# Editing a minibinder against slow-type myosin binding protein C

The target was myosin binding protein C, slow type.

Target sequence: GSSGSSGTSPPTLLTVDSVTDTTVTMRWRPPDHIGAAGLDGYVLEYCFEGTEDWIVANKDLIDKTKFTITGLPTDAKIFVRVKAVNAAGASEPKYYSQPILVKESGPSSG

Starting binder: SEEERRRLKREADRIYREARRAYYEYKEQGLRSEEFRRLVRRIYRLLVRVFRGEDSPEEAERLLEEARRILEEMRRILAA

Predicted structure:
Amino acid sequence: GSSGSSGTSPPTLLTVDSVTDTTVTMRWRPPDHIGAAGLDGYVLEYCFEGTEDWIVANKDLIDKTKFTITGLPTDAKIFVRVKAVNAAGASEPKYYSQPILVKESGPSSG
Amino acid sequence: SEEERRRLKREADRIYREARRAYYEYKEQGLRSEEFRRLVRRIYRLLVRVFRGEDSPEEAERLLEEARRILEEMRRILAA
Repeated sequence: GSSGSSGTSPPTLLTVDSVTDTTVTMRWRPPDHIGAAGLDGYVLEYCFEGTEDWIVANKDLIDKTKFTITGLPTDAKIFVRVKAVNAAGASEPKYYSQPILVKESGPSSG
Repeated sequence: SEEERRRLKREADRIYREARRAYYEYKEQGLRSEEFRRLVRRIYRLLVRVFRGEDSPEEAERLLEEARRILEEMRRILAA
């Protein structure tokens, strides 16, 4: 294997795909640069606004670029980040730029 | 039972809303306390466990009891 950095760069283009009253679905793209150790998957984390206490959302590494966080309290505001993971460890996180309100759009007027 | 789990989640939701209100009031007052921040982190993690529903109902009841004690302490700090 090559010497030097074997880690990956962070995932890219982290976005919100959908939100319900208790879930948030995030999407992203793979890292721009994948090191010698390859890419094993992703870890998605969230924290409640102002706590700086990051809670891991997934039990097993995510092998896709989409994940649904479940069991969230309605009306919570959370921050989300995602890391790429390989044998060398986890990448720096890619942060979503603003808090996400855990609330499905209000009842449709029609 | 499913009824029991729904009741527990409703109680967790109520406590969450009270804790969030306390937290926002704390921020609005400009207060800074490491103890208050630790209480917020603790109560939220307890409530997430109840929302996930992976614990027995008996354990969920104990988690909610602890969450209520934490909420009381948060309110005491705000009132001081």

Nothing here was measured in a lab: the structures and the effects on binding are all computational predictions.

## Round 1: F51L

Making F51L in this binder sent predicted binding up. Leucine, on the second helix, lay against the target's G71 and P73 just as phenylalanine had, so a ring seemed unnecessary there. Elsewhere, the binder's D13 gained a hydrogen bond to the backbone of target T74, while its R17 lost a salt bridge to target D75. The contacts did not clearly explain the gain. This became the baseline.

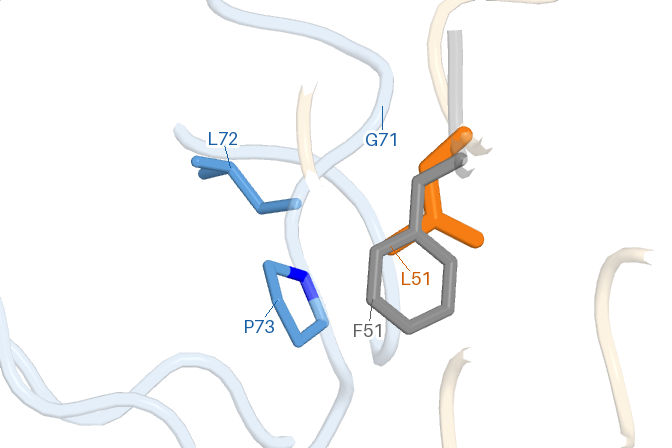
F51L beside target G71, L72 and P73, with the old side chain in gray, the new one in orange and target residues in blue. Throughout, dashed lines are the polar contacts of just the one model drawn; some don't hold up in repeat predictions, and the text doesn't count them.

## Round 2: D13V

Introducing D13V lowered the binder's predicted affinity. On the first helix, aspartate had hydrogen-bonded to the backbone of target T74. Valine's side chain cannot form such a bond, and it found no lasting contact of its own, which probably explained the loss. D13 stayed.

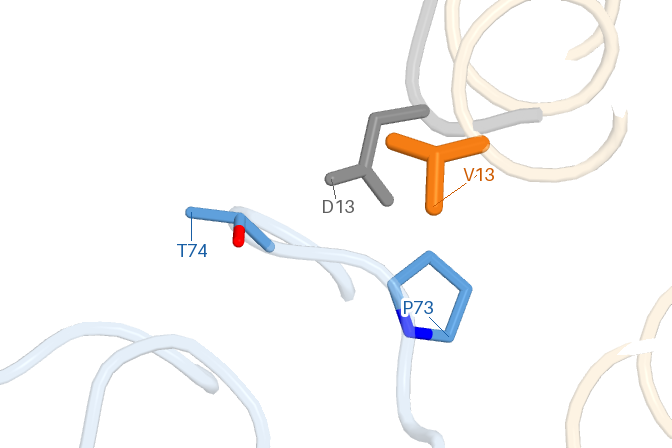
D13V near target P73 and T74.

## Round 3: K9R + Y24E + R45V

Against the baseline, K9R + Y24E + R45V lost heavily on predicted affinity, and the binder could not be placed reliably. Its K9 had touched target T22, Y24 had grazed E49 and K77, and R45 had engaged D53, W54 and I55. Valine could not reproduce arginine's salt bridge to D53, but no single edit could be blamed. All three were dropped.

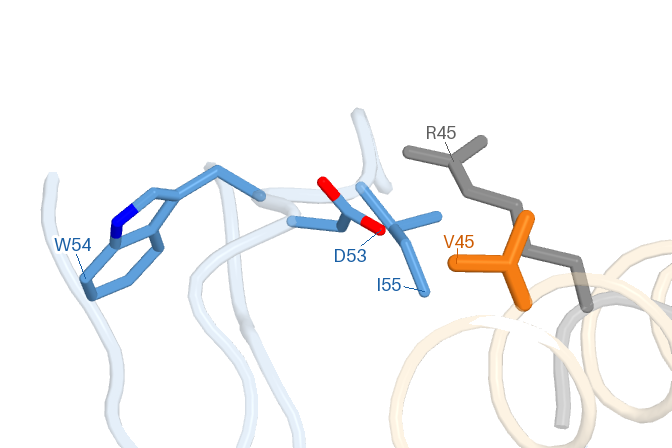
R45V with target D53, W54 and I55.

## Round 4: D13Q

In the D13Q variant, predicted recognition of the target was better. Glutamine kept the hydrogen bond to the target's T74 backbone and also nestled against P73 and T74. Its extra length probably let it cover more surface while still offering a polar tip. D13Q joined F51L in the baseline.

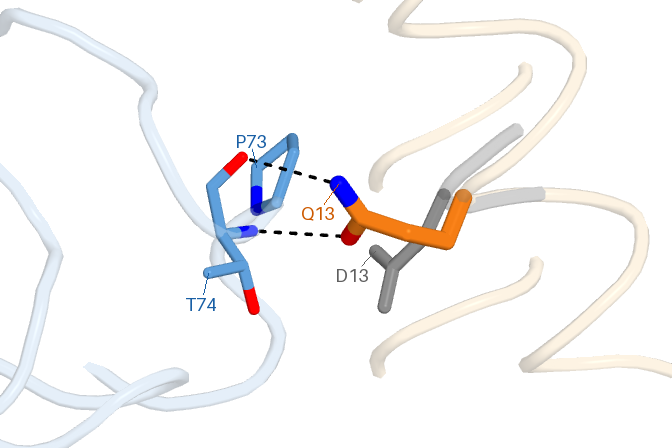
D13Q next to target P73 and T74.

## Round 5: Q13N + R17M + L51M

With Q13N + R17M + L51M in the binder, predicted binding went down sharply. Asparagine preserved glutamine's contacts, and M17 reached target D75, which R17 had not held steadily. M51 kept target G71 but lost P73. That lost nonpolar contact may have mattered, though the contacts hardly accounted for so large a fall. The baseline stood.

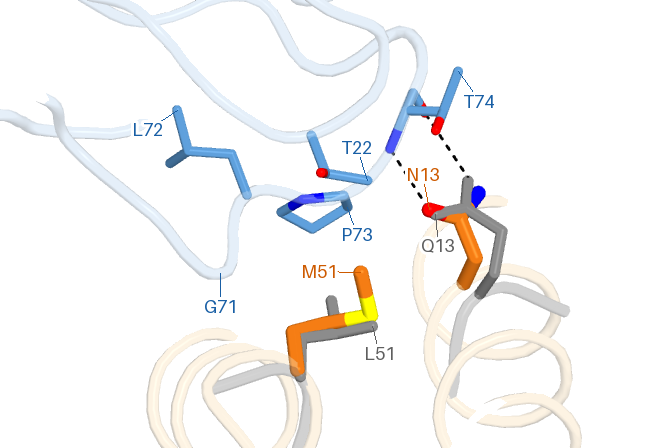
Q13N and L51M among target T22, G71, L72, P73 and T74.

## Round 6: A60T

Introducing A60T kept predicted affinity about the same. The position lay on the binder's third helix, where neither alanine nor threonine engaged the target. The edit was not carried forward.

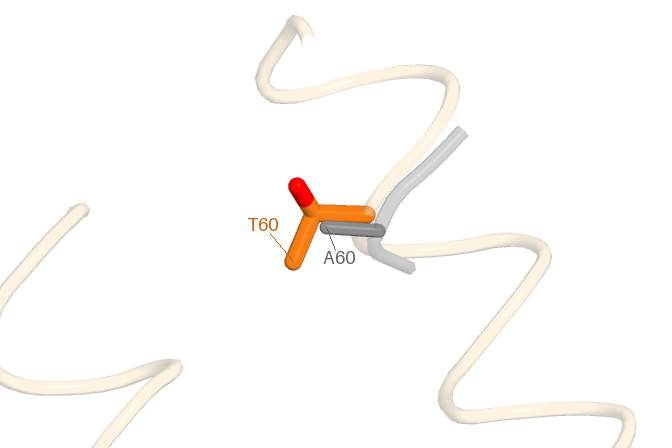
A60T, with no target residue close enough to draw.

## Round 7: R41L

Against the baseline, R41L lost on predicted affinity. Arginine, on the second helix, had hydrogen-bonded to the backbone of target T51 and rested against D53. Leucine touched both but lacked the bond, and a greasy side chain was probably a poorer neighbor for aspartate. New polar contacts from the binder's R17, Y24 and R37 did not make up the difference, so R41 stayed.

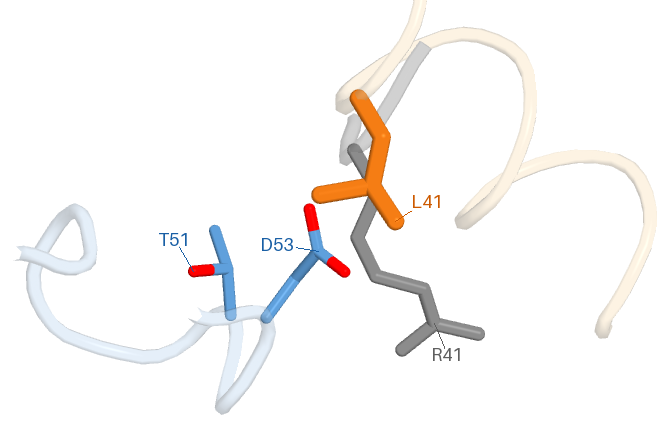
R41L beside target T51 and D53.

## Round 8: Y16F + V40L + Y44M

In the Y16F + V40L + Y44M variant, predicted recognition was better. F16 added target D75 to tyrosine's contacts with P73 and A76. Where valine had only brushed target T51, the longer L40 settled against G50 and T51. M44 gave up T51 but stayed on target F48, a good partner for a flexible, nonpolar chain.

The binder's Y24 and R52 also gained hydrogen bonds to target E49 and Y46, respectively. The edits may have improved the fit together, and all three entered the baseline.

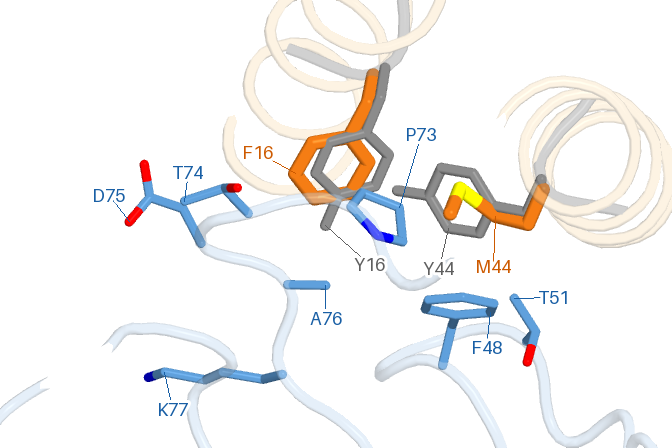
Y16F and Y44M with target F48, T51 and P73 through K77.

## Round 9: F16Y

Making F16Y left predicted binding about where it was. Tyrosine lost the contact with target D75 but still covered P73 and A76. Either ring evidently served, suggesting that the previous gain owed more to V40L, Y44M or both. F16 remained.

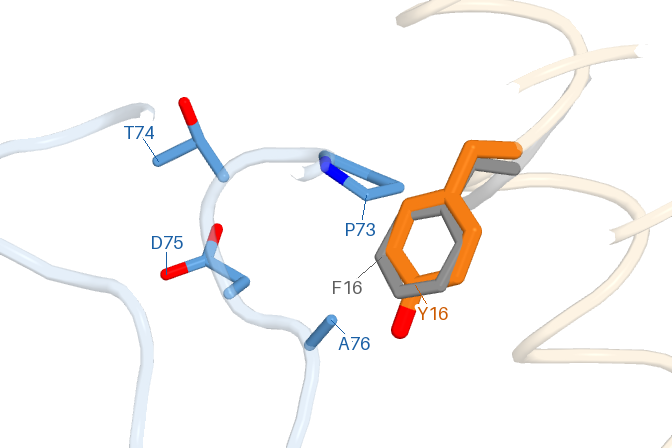
F16Y against target P73, T74, D75 and A76.

## Round 10: F16I

Introducing F16I lowered predicted affinity steeply. Of phenylalanine's target partners, P73, D75 and A76, isoleucine reached only P73. Farther away, the binder's R45, L51 and E54 lost contacts with target W54, G71 and K59, respectively. Being hydrophobic was apparently not enough; a broad, flat ring seemed to seat the binder better. The edit was discarded.

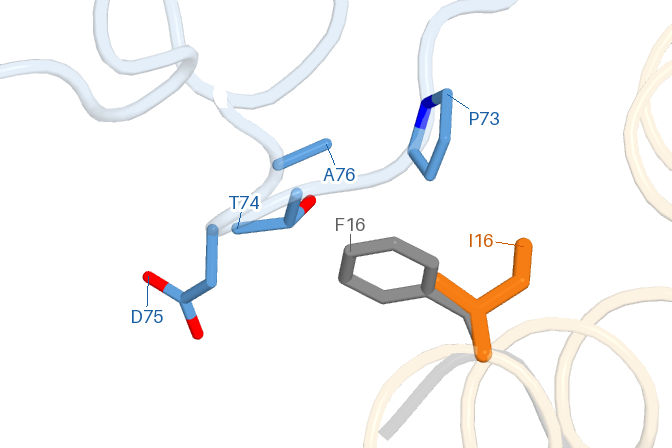
F16I facing target P73, T74, D75 and A76.

## Round 11: F16H + R45Y + V48H

Against the baseline, F16H + R45Y + V48H roughly tied on predicted affinity. H16 kept a ring on target P73 and A76 and hydrogen-bonded to the T74 backbone. Y45 gave up all of arginine's contacts, including the salt bridge to target D53.

Valine 48 had touched only target F48, but H48 also reached Y46, G71 and L72, hydrogen-bonding to Y46 and the G71 backbone. Meanwhile, the binder's R52 lost its own bond to Y46. Gains and losses may have canceled, and the baseline was unchanged.

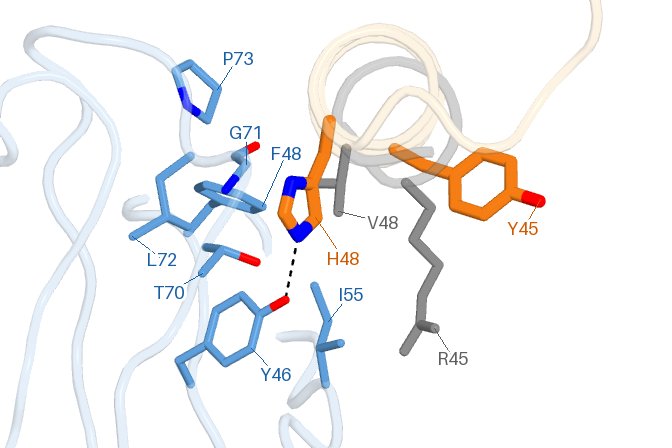
V48H and R45Y with target Y46, F48, I55 and T70 through P73.

## Round 12: Y24P

In the Y24P variant, predicted recognition was much poorer. Tyrosine had leaned on target E49 and hydrogen-bonded to it, and proline did neither. Proline also lacks the backbone NH that a helix relies on, so it may have distorted the first helix. The binder's R20 ended up near target K77, bringing positive charges together. Y24 was kept.

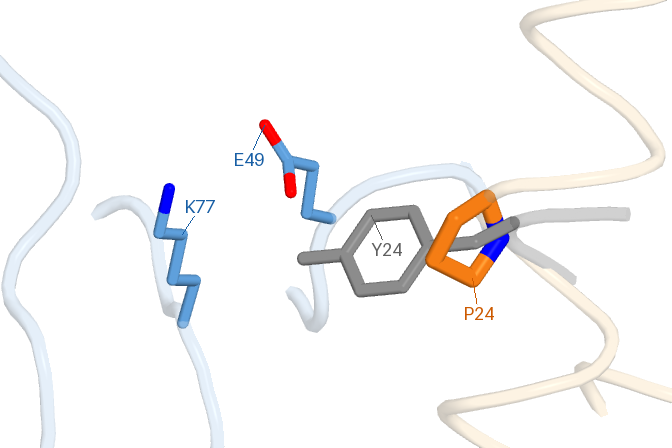
Y24P near target E49 and K77.

## Round 13: R45Q

With R45Q in the binder, predicted binding went down. Arginine had formed a salt bridge with target D53, hydrogen-bonded to the W54 backbone and lain along I55. The shorter, neutral glutamine managed only a hydrogen bond to D53. Charge and reach both seemed useful, which suggested that the histidines had compensated for R45Y in round 11. R45 stayed.

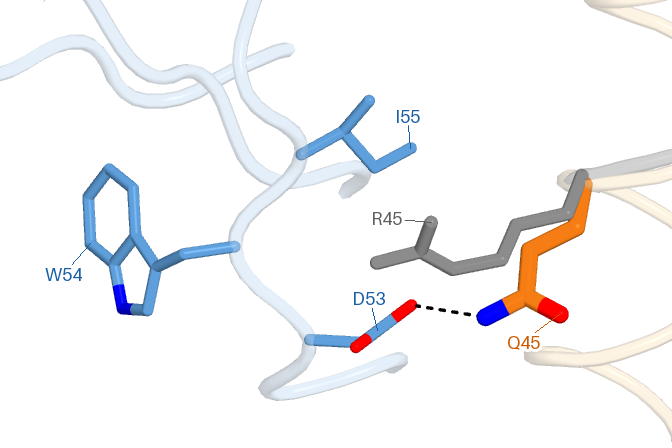
R45Q beside target D53, W54 and I55.

## Round 14: F16E + L40I + R52L

Introducing F16E + L40I + R52L cut predicted affinity severely and left no trustworthy model of the complex. Glutamate replaced a ring with a negative charge near target D75, isoleucine reshaped the side chain that had met G50 and T51, and leucine could not supply arginine's hydrogen bond to target Y46. Any of these could have contributed, and none was kept.

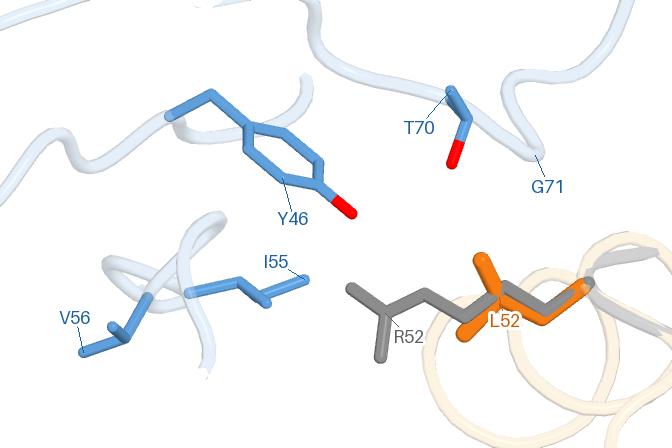
R52L, laid onto the baseline's pose, with target Y46, I55, V56, T70 and G71.

## Round 15: R52Y

Against the baseline, R52Y lost badly on predicted affinity. Arginine, at the end of the second helix, had hydrogen-bonded to target Y46; with tyrosine, the binder's placement became uncertain. This lone edit showed how sensitive the position was. A rigid ring probably could not stand in for arginine's long, flexible, charged side chain. R52 remained.

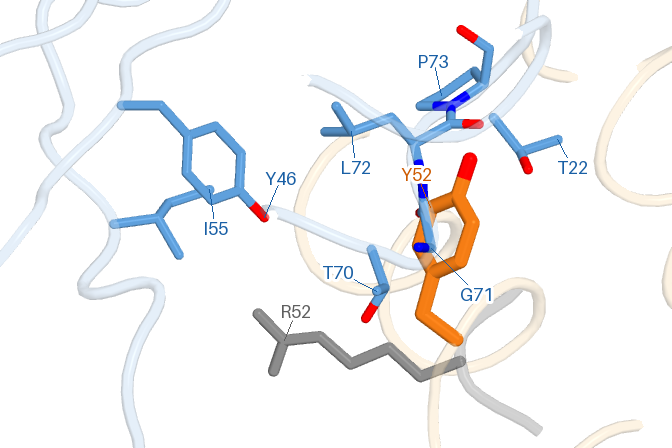
R52Y, laid onto the baseline's pose, with target T22, Y46, I55 and T70 through P73.

## Round 16: R37K

In the R37K variant, predicted recognition was essentially intact. Arginine had made a salt bridge with target E52 and a hydrogen bond to the G50 backbone, whereas lysine only skimmed E52. The binder's E54 also lost its salt bridge to target K59. These links seemed dispensable, perhaps because exposed charges are well satisfied by water. The baseline kept R37.

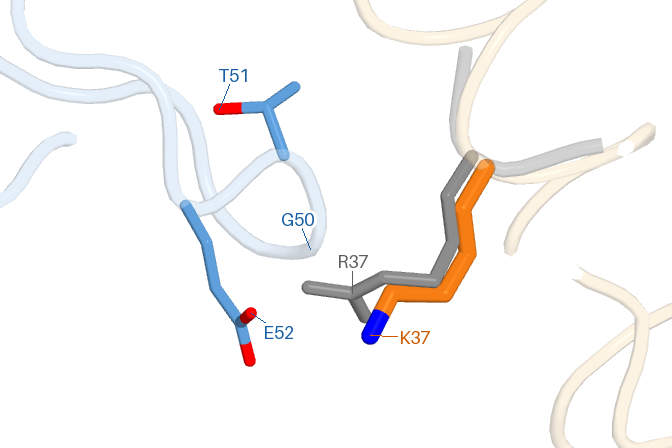
R37K near target G50, T51 and E52.

## Round 17: R20H + L51I + R52F

Making R20H + L51I + R52F sent predicted binding far down, with no dependable binding position. In the baseline, R20 had hydrogen-bonded to the backbone of target D75, L51 had covered G71 and P73, and R52 had bonded to Y46. Another ring at binder position 52 was a plausible culprit, but the other edits could not be cleared. All were dropped.

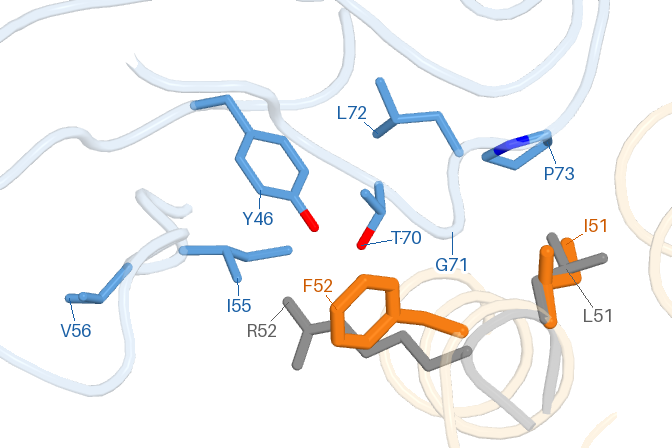
R52F and L51I, laid onto the baseline's pose, with target Y46, I55, V56 and T70 through P73.

## Round 18: L40E + R41Y + R52Q

Introducing L40E + R41Y + R52Q greatly lowered predicted affinity, and the binder moved on the target. E40 lost leucine's contact with target G50 and scarcely reached T51. Y41 left target T51 for I55 while staying on D53, and Q52 traded Y46 for T70 and G71. The binder's Y23 and Y24 also let go of target E49. The new arrangement seemed a poorer fit, though no edit was isolated. The baseline held.

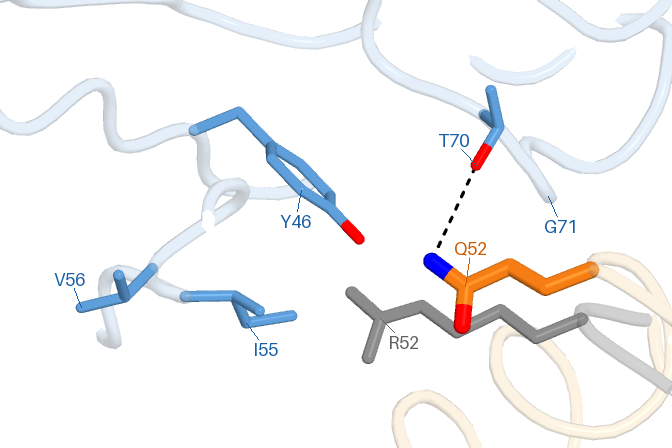
R52Q with target Y46, I55, V56, T70 and G71.

## Round 19: E72A

Against the baseline, E72A about tied on predicted affinity. Neither glutamate nor alanine at this third-helix position made lasting contact with the target, so removing the charge had little apparent effect. The edit was not kept.

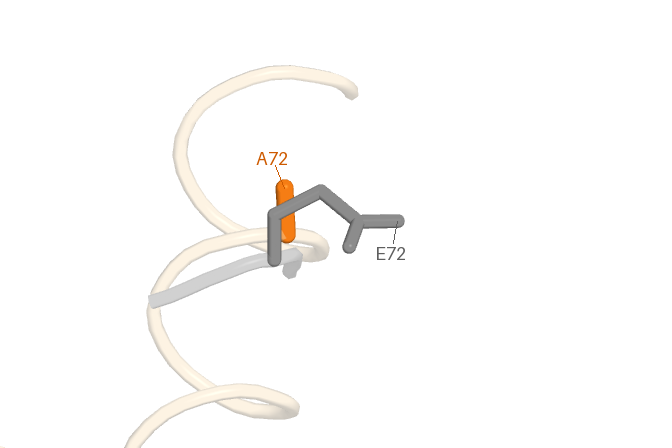
E72A, with no target residue near enough to show.

## The final design

The best design was the baseline from round 8, carrying D13Q + Y16F + V40L + Y44M + F51L. It was predicted to bind far better than the start, and its interface was modelled with confidence.

Final binder: SEEERRRLKREAQRIFREARRAYYEYKEQGLRSEEFRRLLRRIMRLLVRVLRGEDSPEEAERLLEEARRILEEMRRILAA

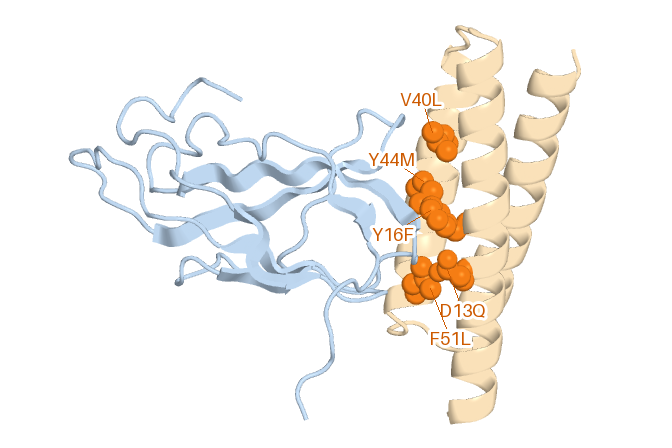
The final complex, with the target in pale blue, the binder in pale orange and the side chains that differ from the start as orange spheres.

## What this target wants from a binder

The predictions favored two helices with a largely nonpolar center, covering the target's F48, G71, P73 and A76. At binder position 16 they favored an aromatic ring, with phenylalanine and tyrosine about equal. Leucine beat phenylalanine at 51, and glutamine did best at 13, where it combined packing with a bond to the target's T74 backbone. Binder L40 and M44 belonged to an improved combination, although neither was tested alone. V48 sat on target F48, and histidine there was tolerated within a larger change.

Around that center, the predictions favored long, positively charged hydrogen-bond donors: binder R41 for target T51 and D53, R45 for D53 and W54, and R52 for Y46. Every variant lacking R52 fared far worse, though only R52Y changed it alone. Binder Y24 held target E49, alongside Y23 and K27, and R20 bonded to the target's D75 backbone.

The edits to avoid, by these predictions, were valine at binder position 13, isoleucine at 16, proline at 24, and lone swaps of the arginines at 41, 45 or 52 for the uncharged residues tried. Position 37 accepted lysine, and the third-helix edits at 60 and 72 made little difference.